Biochemist: The target is chorismate dehydratase from Chitinophagaceae, and the design is a 65-residue minibinder.

Target sequence: MKKIKVAAVSYLNTKPLLYGIKKDAALMQQMELLEDFPSKIGKMLVDDEVDVGLIPVAYISQLKEWHIISDYGIGSVGPVETVCLFSDVPVEQIDKVLLDYQSFSSVNLCKVLLKNYWKKEVVYEQASENYINEIGGTTAGVIIGDRVFEQKSVAQPKKFIYDLAEEWTYFTELPFLMAAWISNKELPKDFVEKFNAANKVGLENIDAVIAENPYSIYDLHTYFTQNIDYIIDENKLKAMDLFLKYMSEL

Starting binder sequence: MKVEIEIGENYIKIEYSDVTDEEYKKVSKLGRKLAKKIKPDKLKADAYLNDDGTYNIIFTYYFKQ

Here is the predicted structure of the unmutated complex.
Amino acid sequence: MKKIKVAAVSYLNTKPLLYGIKKDAALMQQMELLEDFPSKIGKMLVDDEVDVGLIPVAYISQLKEWHIISDYGIGSVGPVETVCLFSDVPVEQIDKVLLDYQSFSSVNLCKVLLKNYWKKEVVYEQASENYINEIGGTTAGVIIGDRVFEQKSVAQPKKFIYDLAEEWTYFTELPFLMAAWISNKELPKDFVEKFNAANKVGLENIDAVIAENPYSIYDLHTYFTQNIDYIIDENKLKAMDLFLKYMSEL
Amino acid sequence: MKVEIEIGENYIKIEYSDVTDEEYKKVSKLGRKLAKKIKPDKLKADAYLNDDGTYNIIFTYYFKQ
């Protein structure tokens, strides 16, 4: 029986979903698990090199056939804390935004909000290696991941920090779905049922997940139980559809 | 904080004066929340930093004739 090829982003926020999968010996016999960067996983799905990817939903725009195969993904209701626009000035005074174009999701979310919510025309620029030092005056920048926590902890944090998922919720009154388990083909129902159940295990065992993945900069219990909403409900699906629509209109 | 409203032929302009740093995000969100209710054809939002460190925020809601 040919194993199902599964790829996942290797981020801190994916650890609760991967916990049960990695510990399910029967499931792991039916699949191969690869952990990699989001852009590489997205390309592998497009090229049919893998069957399933935990990918930012923004990459769905590049797929001809796609299926969400789990009730569990990575989303937020309100702030997510790991995708923020940092600025010395309020958004109404921003002239330029520095973006890391390797982060397809943050680029698109930022552009969607500036175009449709804030209605502010800015110049977008590819961030350099040292771009955080270039944020100042009327130049803002999107910072993602662990660096958000670090930049909030400095002696003089930026005066205006916009959590982009929180701003999305203010704009749309919907949650935000950041990433989902996406398949480029129909999969056996038995596999999907087992895969879905395995995703839930870590969410029911958060203390064990934290013990296996220590992190000192931010409270992981708060992060996994409050900032991230792992359940994909109807409102998250509506939010995803709306986000993809706004992306197509950029 | 002071609020002034100007109503013209095809626009509504609301200026919030002397907005503190702590108030800023709430005021900015209120102006955009109002846009969702009155559904202008265009929204322009401007901000000006005052000498005392407060901001004036101006929302202009345009309507087609």

Where do they meet?

Structural biologist: The site spans target residues D88 to Q93, Y117 to K119, K159 to Y162 and parts of the stretch from E166 to E173, mixing aromatic and charged side chains. Residues numbered 65 or below here belong to the binder. Structures and outcomes alike are computed, with each effect judged from a predicted interface and nothing measured in a lab.

Biochemist: The first step is Y24W, in the binder's helix. What happens?

Structural biologist: Predicted binding is greatly reduced. Y24 rests against target P90, E92 and F160 and hydrogen bonds to E92. With tryptophan, the binder cannot be placed reliably, perhaps because the larger ring does not fit.

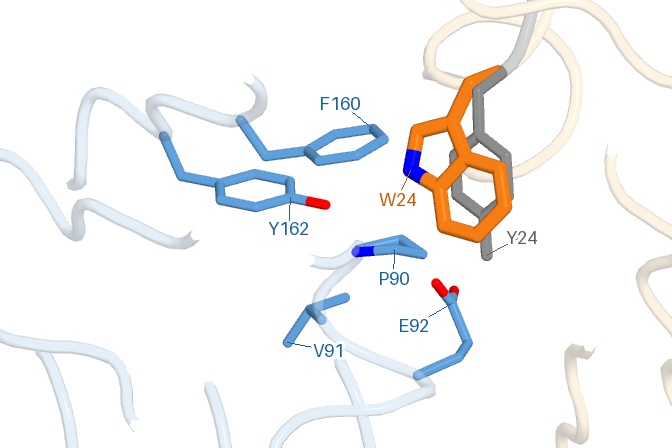
Y24W laid onto the parent's pose near target P90, E92 and F160, with the old side chain gray, the new one orange and target residues blue. In every panel, a dashed line is a polar contact in that particular model; the description keeps to bonds found in a majority of the models.

Biochemist: What about Y55F, in the fourth strand?

Structural biologist: It is predicted to be strongly deleterious. Y55 lies against target P90 and F160, and the variant has no dependable pose. Phenylalanine lacks only the hydroxyl, which has no modelled partner on the target, so the contacts do not explain this loss.

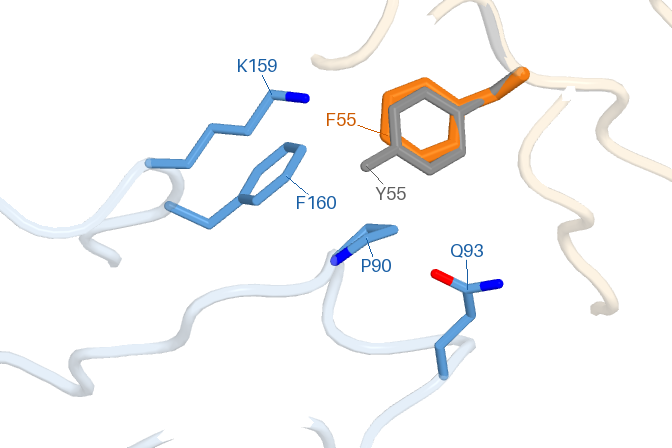
Y55F laid onto the parent's pose, with target P90, Q93, K159 and F160.

Biochemist: And R32V, in the helix?

Structural biologist: This is a much poorer predicted binder. R32 forms a salt bridge with target E92, lies against Y117 and W118, and hydrogen bonds to their backbone. Valine is probably too short to span these partners, and no convincing complex emerges.

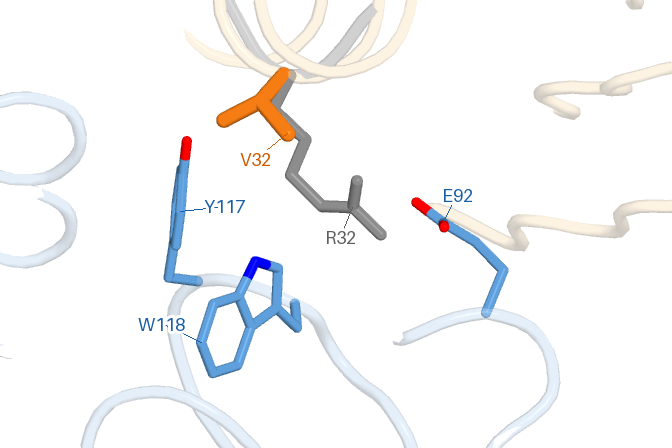
R32V laid onto the parent's pose, with target E92, Y117 and W118.

Biochemist: How does A45Y, in the third strand, fare?

Structural biologist: It is predicted to bind far more weakly. A45 only grazes target E92, and tyrosine leaves the binder's placement uncertain. There may be little room for a ring there.

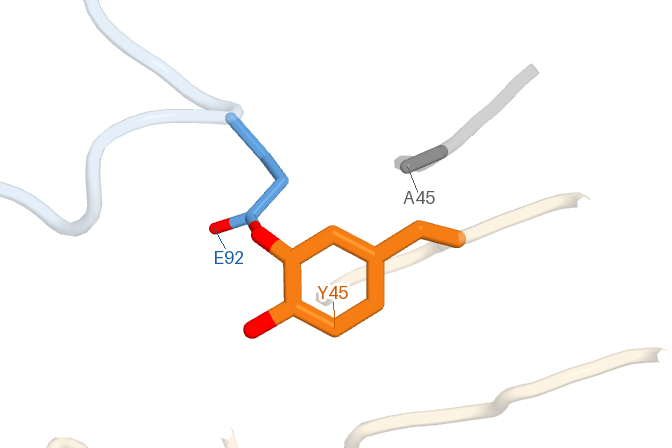
A45Y beside target E92.

Biochemist: What does K29R do in the helix?

Structural biologist: Predicted binding is greatly improved, and this variant replaces the start as the parent sequence. K29 pairs with target E167 and both touches and hydrogen bonds to Y170. Arginine stays against Y170 and forms salt bridges with E166 as well as E167. Its broad guanidinium group plausibly suits an acidic patch beside an aromatic ring.

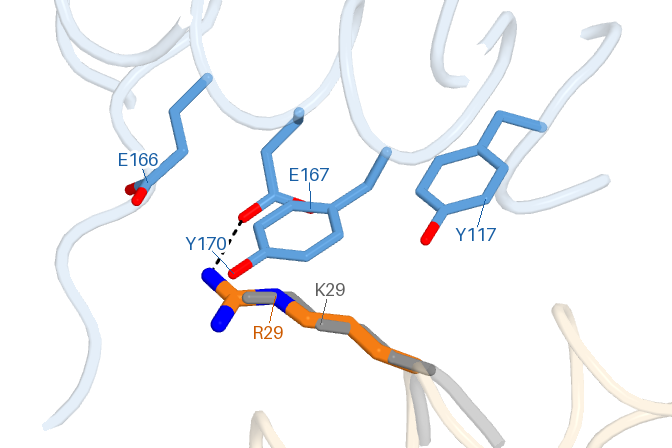
K29R with target E166, E167 and Y170.

Biochemist: What if Y24V comes together with L43F, in the third strand?

Structural biologist: The pair is predicted to be beneficial, and both substitutions enter the parent sequence. V24 gives up target E92 but keeps the nonpolar contacts with P90 and F160. F43 settles against target K119, which leucine hardly reaches, and binder A47 gains contact with P90. Neither substitution can be credited alone.

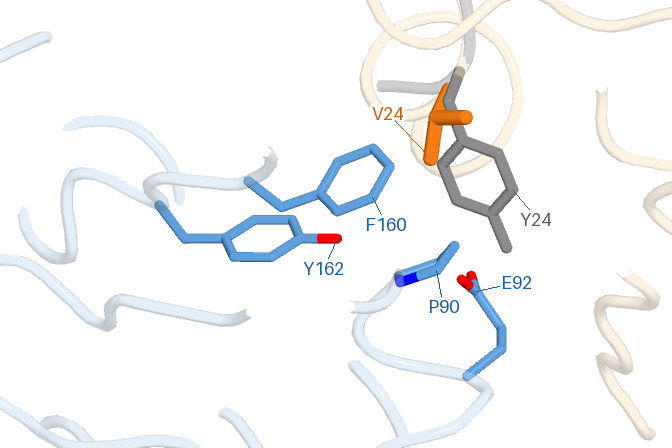
Y24V with target P90, E92 and F160.

Biochemist: And K36E, in the helix, with F43I?

Structural biologist: Predicted binding is essentially unchanged, so the parent sequence stays. K36 hydrogen bonds to the backbone of target Y170 and F171, whereas glutamate loses those bonds and sits near the like charge of E173. I43 still contacts K119. Both positions seem tolerant, although opposing effects could be cancelling.

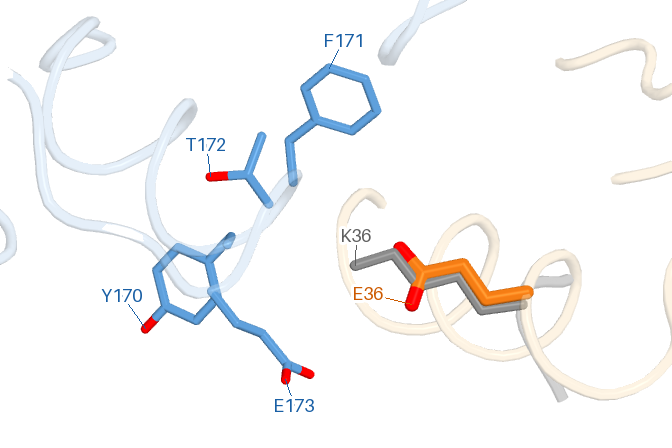
K36E with target Y170, F171 and E173.

Biochemist: How about A47V, in the third strand?

Structural biologist: It is predicted to be neutral and is not kept. Valine retains alanine's contacts with target P90 and Q93 and adds E92. The hydrogen bond to Q93 also survives, as it uses the binder's backbone.

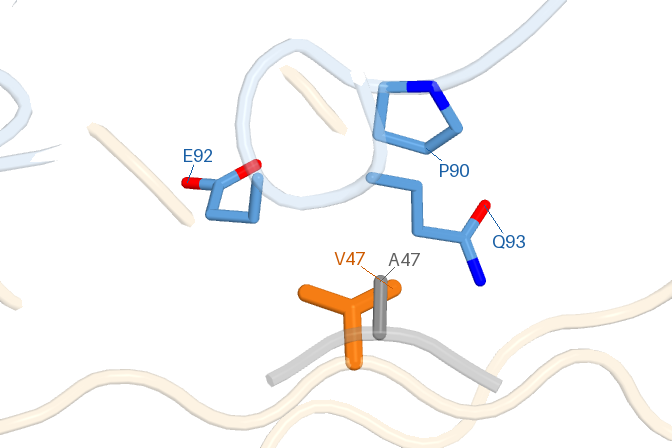
A47V with target P90, E92 and Q93.

Biochemist: And L49H, further along that strand?

Structural biologist: Predicted binding stays about the same, and leucine remains. Either side chain only brushes target Q93, which suggests a position at the rim of the interface.

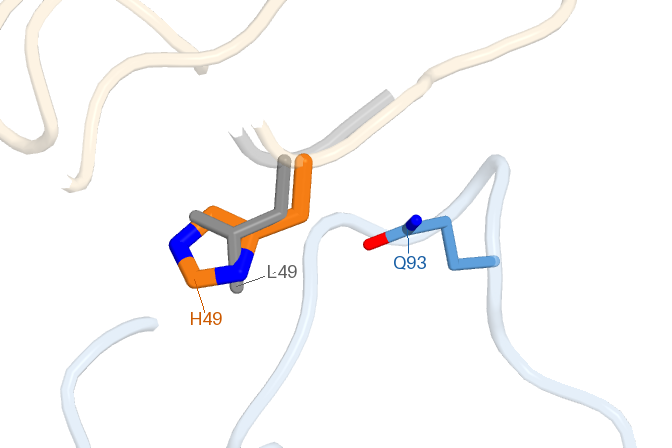
L49H beside target Q93.

Biochemist: Back in the helix, what comes of K25Q?

Structural biologist: Predicted binding is sharply reduced. K25 lies against target Y162 and hydrogen bonds to the backbone of I161, while glutamine keeps only the Y162 contact. The parent's hydrogen bonds from binder R29 and K36 to target Y170 also disappear. Lysine's reach to that backbone may help seat the whole helix.

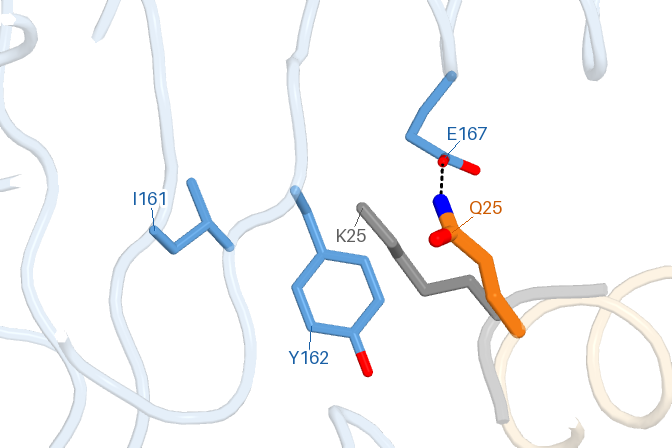
K25Q with target I161, Y162 and E167.

Biochemist: What is the effect of A45N?

Structural biologist: It makes a poorer predicted binder. Asparagine presses on target E92, which alanine scarcely meets, and binder A47 loses contact with P90. As with tyrosine here, the extra bulk may push the strand out of position.

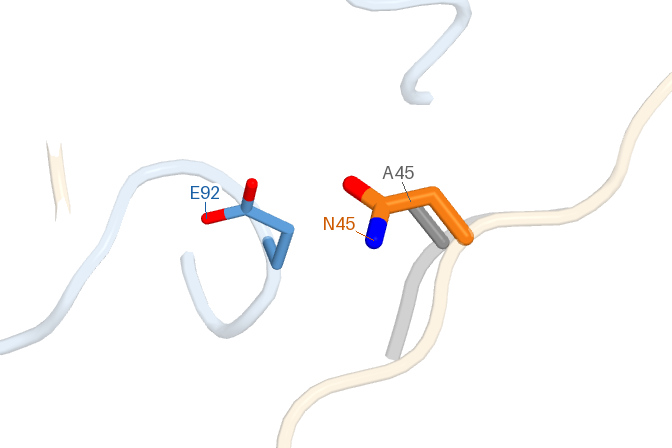
A45N beside target E92.

Biochemist: What does R32Y do?

Structural biologist: The variant is predicted to bind more tightly and becomes the parent sequence. Tyrosine trades the salt bridge with target E92 for a hydrogen bond and stays against Y117 and W118, without arginine's bonds to their backbone. A rigid ring may suit those aromatic neighbours while still reaching E92 with a polar tip, which valine lacks.

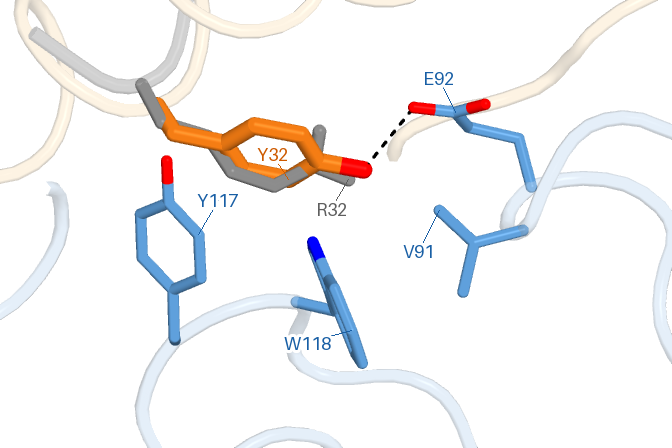
R32Y with target E92, Y117 and W118.

Biochemist: The next step combines R29K and A47T. How does it fare?

Structural biologist: Together they are predicted to be strongly deleterious. Lysine keeps the salt bridge with target E167 and the contact with Y170, but loses the hydrogen bond that arginine makes to Y170 in this parent. T47 keeps its backbone bond to Q93, while its packing shifts from P90 and Q93 to P90 and E92. This step alone cannot apportion the loss.

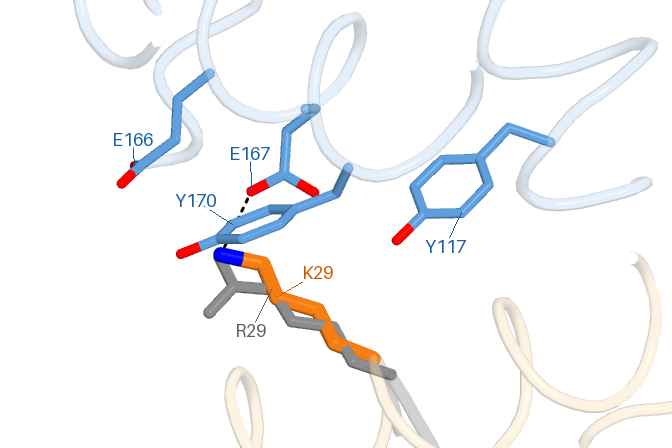
R29K with target Y117, E166, E167 and Y170.

Biochemist: And R29K by itself?

Structural biologist: Predicted binding is reduced, though less severely. Lysine still lies against target Y170, but here makes neither the hydrogen bond to it nor the salt bridge with E167. That agrees with the earlier preference for arginine and suggests that A47T adds to the loss in the pair.

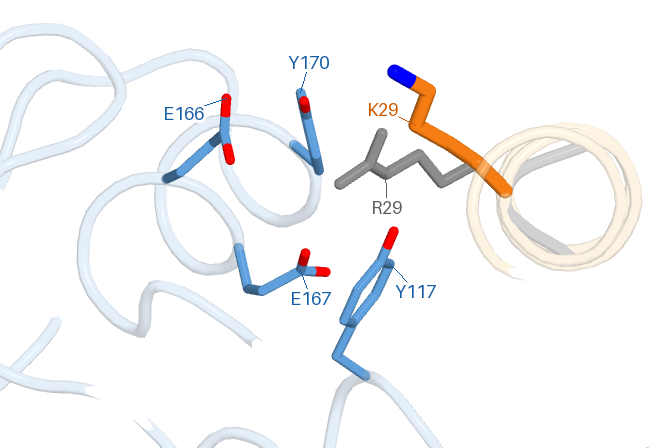
R29K near target E167 and Y170.

Biochemist: What about S28M, in the helix?

Structural biologist: The variant is predicted to bind much more weakly. S28 hydrogen bonds to target E92, and with methionine there is no trustworthy pose. A longer, nonpolar side chain cannot replace that bond and may crowd the interface.

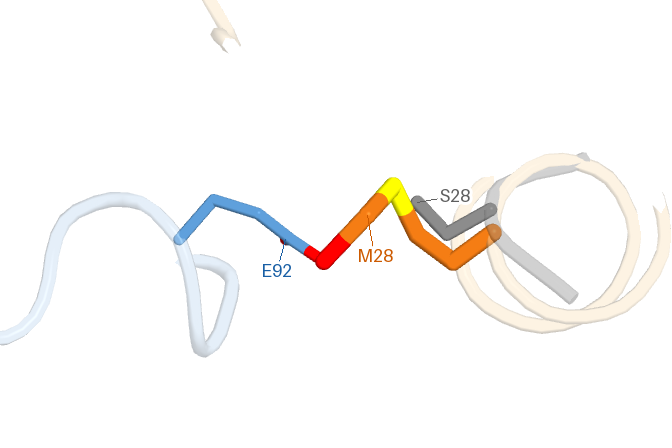
S28M beside target E92.

Biochemist: How do K25G and A45L do together?

Structural biologist: Predicted binding falls steeply, and the binder's position becomes uncertain. Glycine removes the side chain that reaches target I161 and Y162, and tends to destabilize helices. Leucine adds bulk beside E92. Other substitutions at each position are unfavorable alone, so either could contribute.

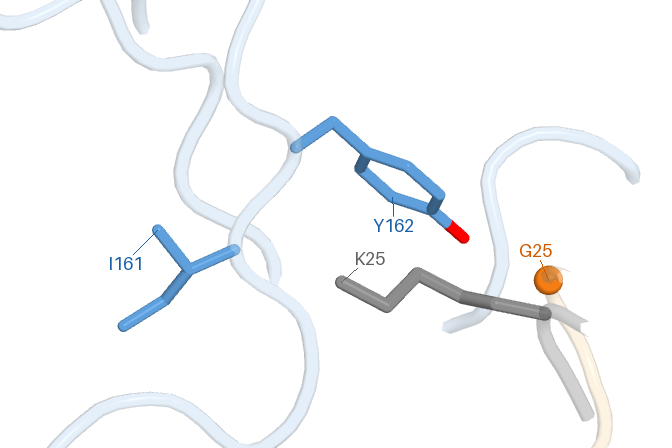
K25G with target I161 and Y162.

Biochemist: What happens with S28Y?

Structural biologist: This is a far poorer predicted binder. Tyrosine contacts target P90, V91 and E92 but loses serine's hydrogen bond to E92. Binder Y32 also loses its bond to E92, K36 loses its salt bridge with E173, and binder D46 comes near the like charge of E92. Taken with methionine, this suggests that position 28 needs to stay small.

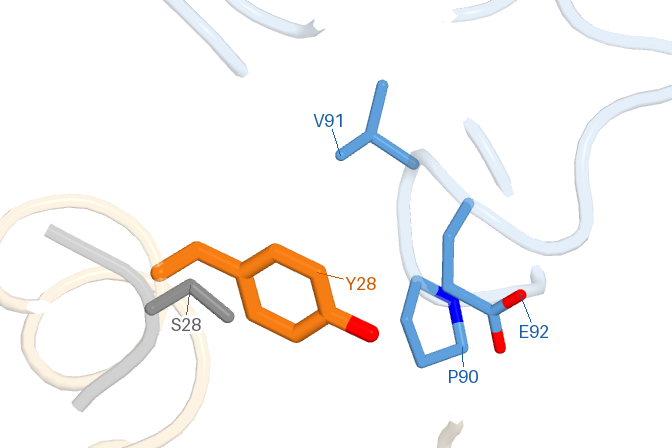
S28Y with target P90, V91 and E92.

Biochemist: And Y32M with F43E?

Structural biologist: Predicted binding is greatly reduced. Methionine stays against target Y117 and W118 but lacks the hydrogen bond to E92, and binder A47 loses contact with P90. E43 keeps touching K119 and adds a salt bridge to it, and binder Y55 gains a hydrogen bond to K159. These gains apparently do not compensate, though the two substitutions cannot be judged separately.

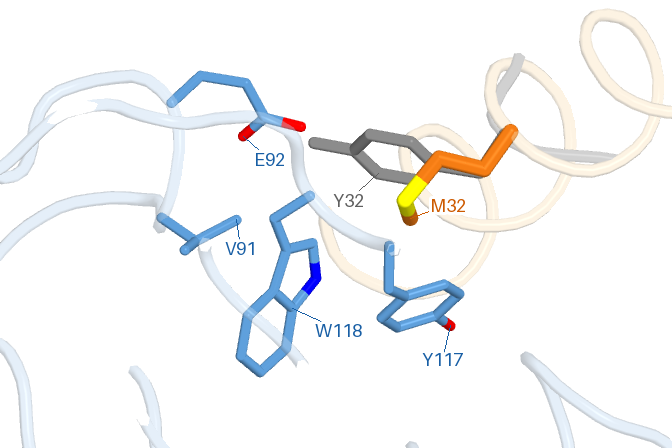
Y32M with target E92, Y117 and W118.

Biochemist: Which design ranks highest overall?

Structural biologist: The one carrying Y24V, K29R, R32Y and L43F. It is a far better predicted binder than the start, with a confidently modelled interface.

Final binder sequence: MKVEIEIGENYIKIEYSDVTDEEVKKVSRLGYKLAKKIKPDKFKADAYLNDDGTYNIIFTYYFKQ

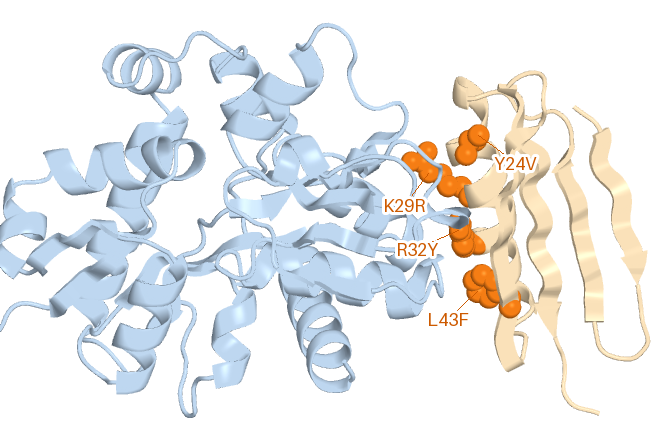
The whole final complex, with the target pale blue, the binder pale orange and side chains that differ from the start as orange spheres.

Biochemist: So what does this target want from a binder?

Structural biologist: The predictions favor an interface carried mainly by the helix. They prefer lysine at 25 to reach the target's I161 backbone, a small serine at 28 to bond with E92, and arginine at 29 against E167 and Y170. At 32 they favor tyrosine, which lies against Y117 and W118 while bonding to E92.

Binder V24 and Y55 cover target P90 and F160, and F43 meets K119, although V24 and F43 are favored only as a pair. The backbone of binder A47 bonds to Q93, and D21 pairs with K159, though no substitution probes that salt bridge. Positions 36 and 49 appear more forgiving.

The predictions argue against tryptophan at 24, glutamine at 25, bulk at 28, valine at 32, side chains larger than alanine at 45, and removing the hydroxyl at 55. Around target E92 especially, they favor well-placed hydrogen bonds with little crowding.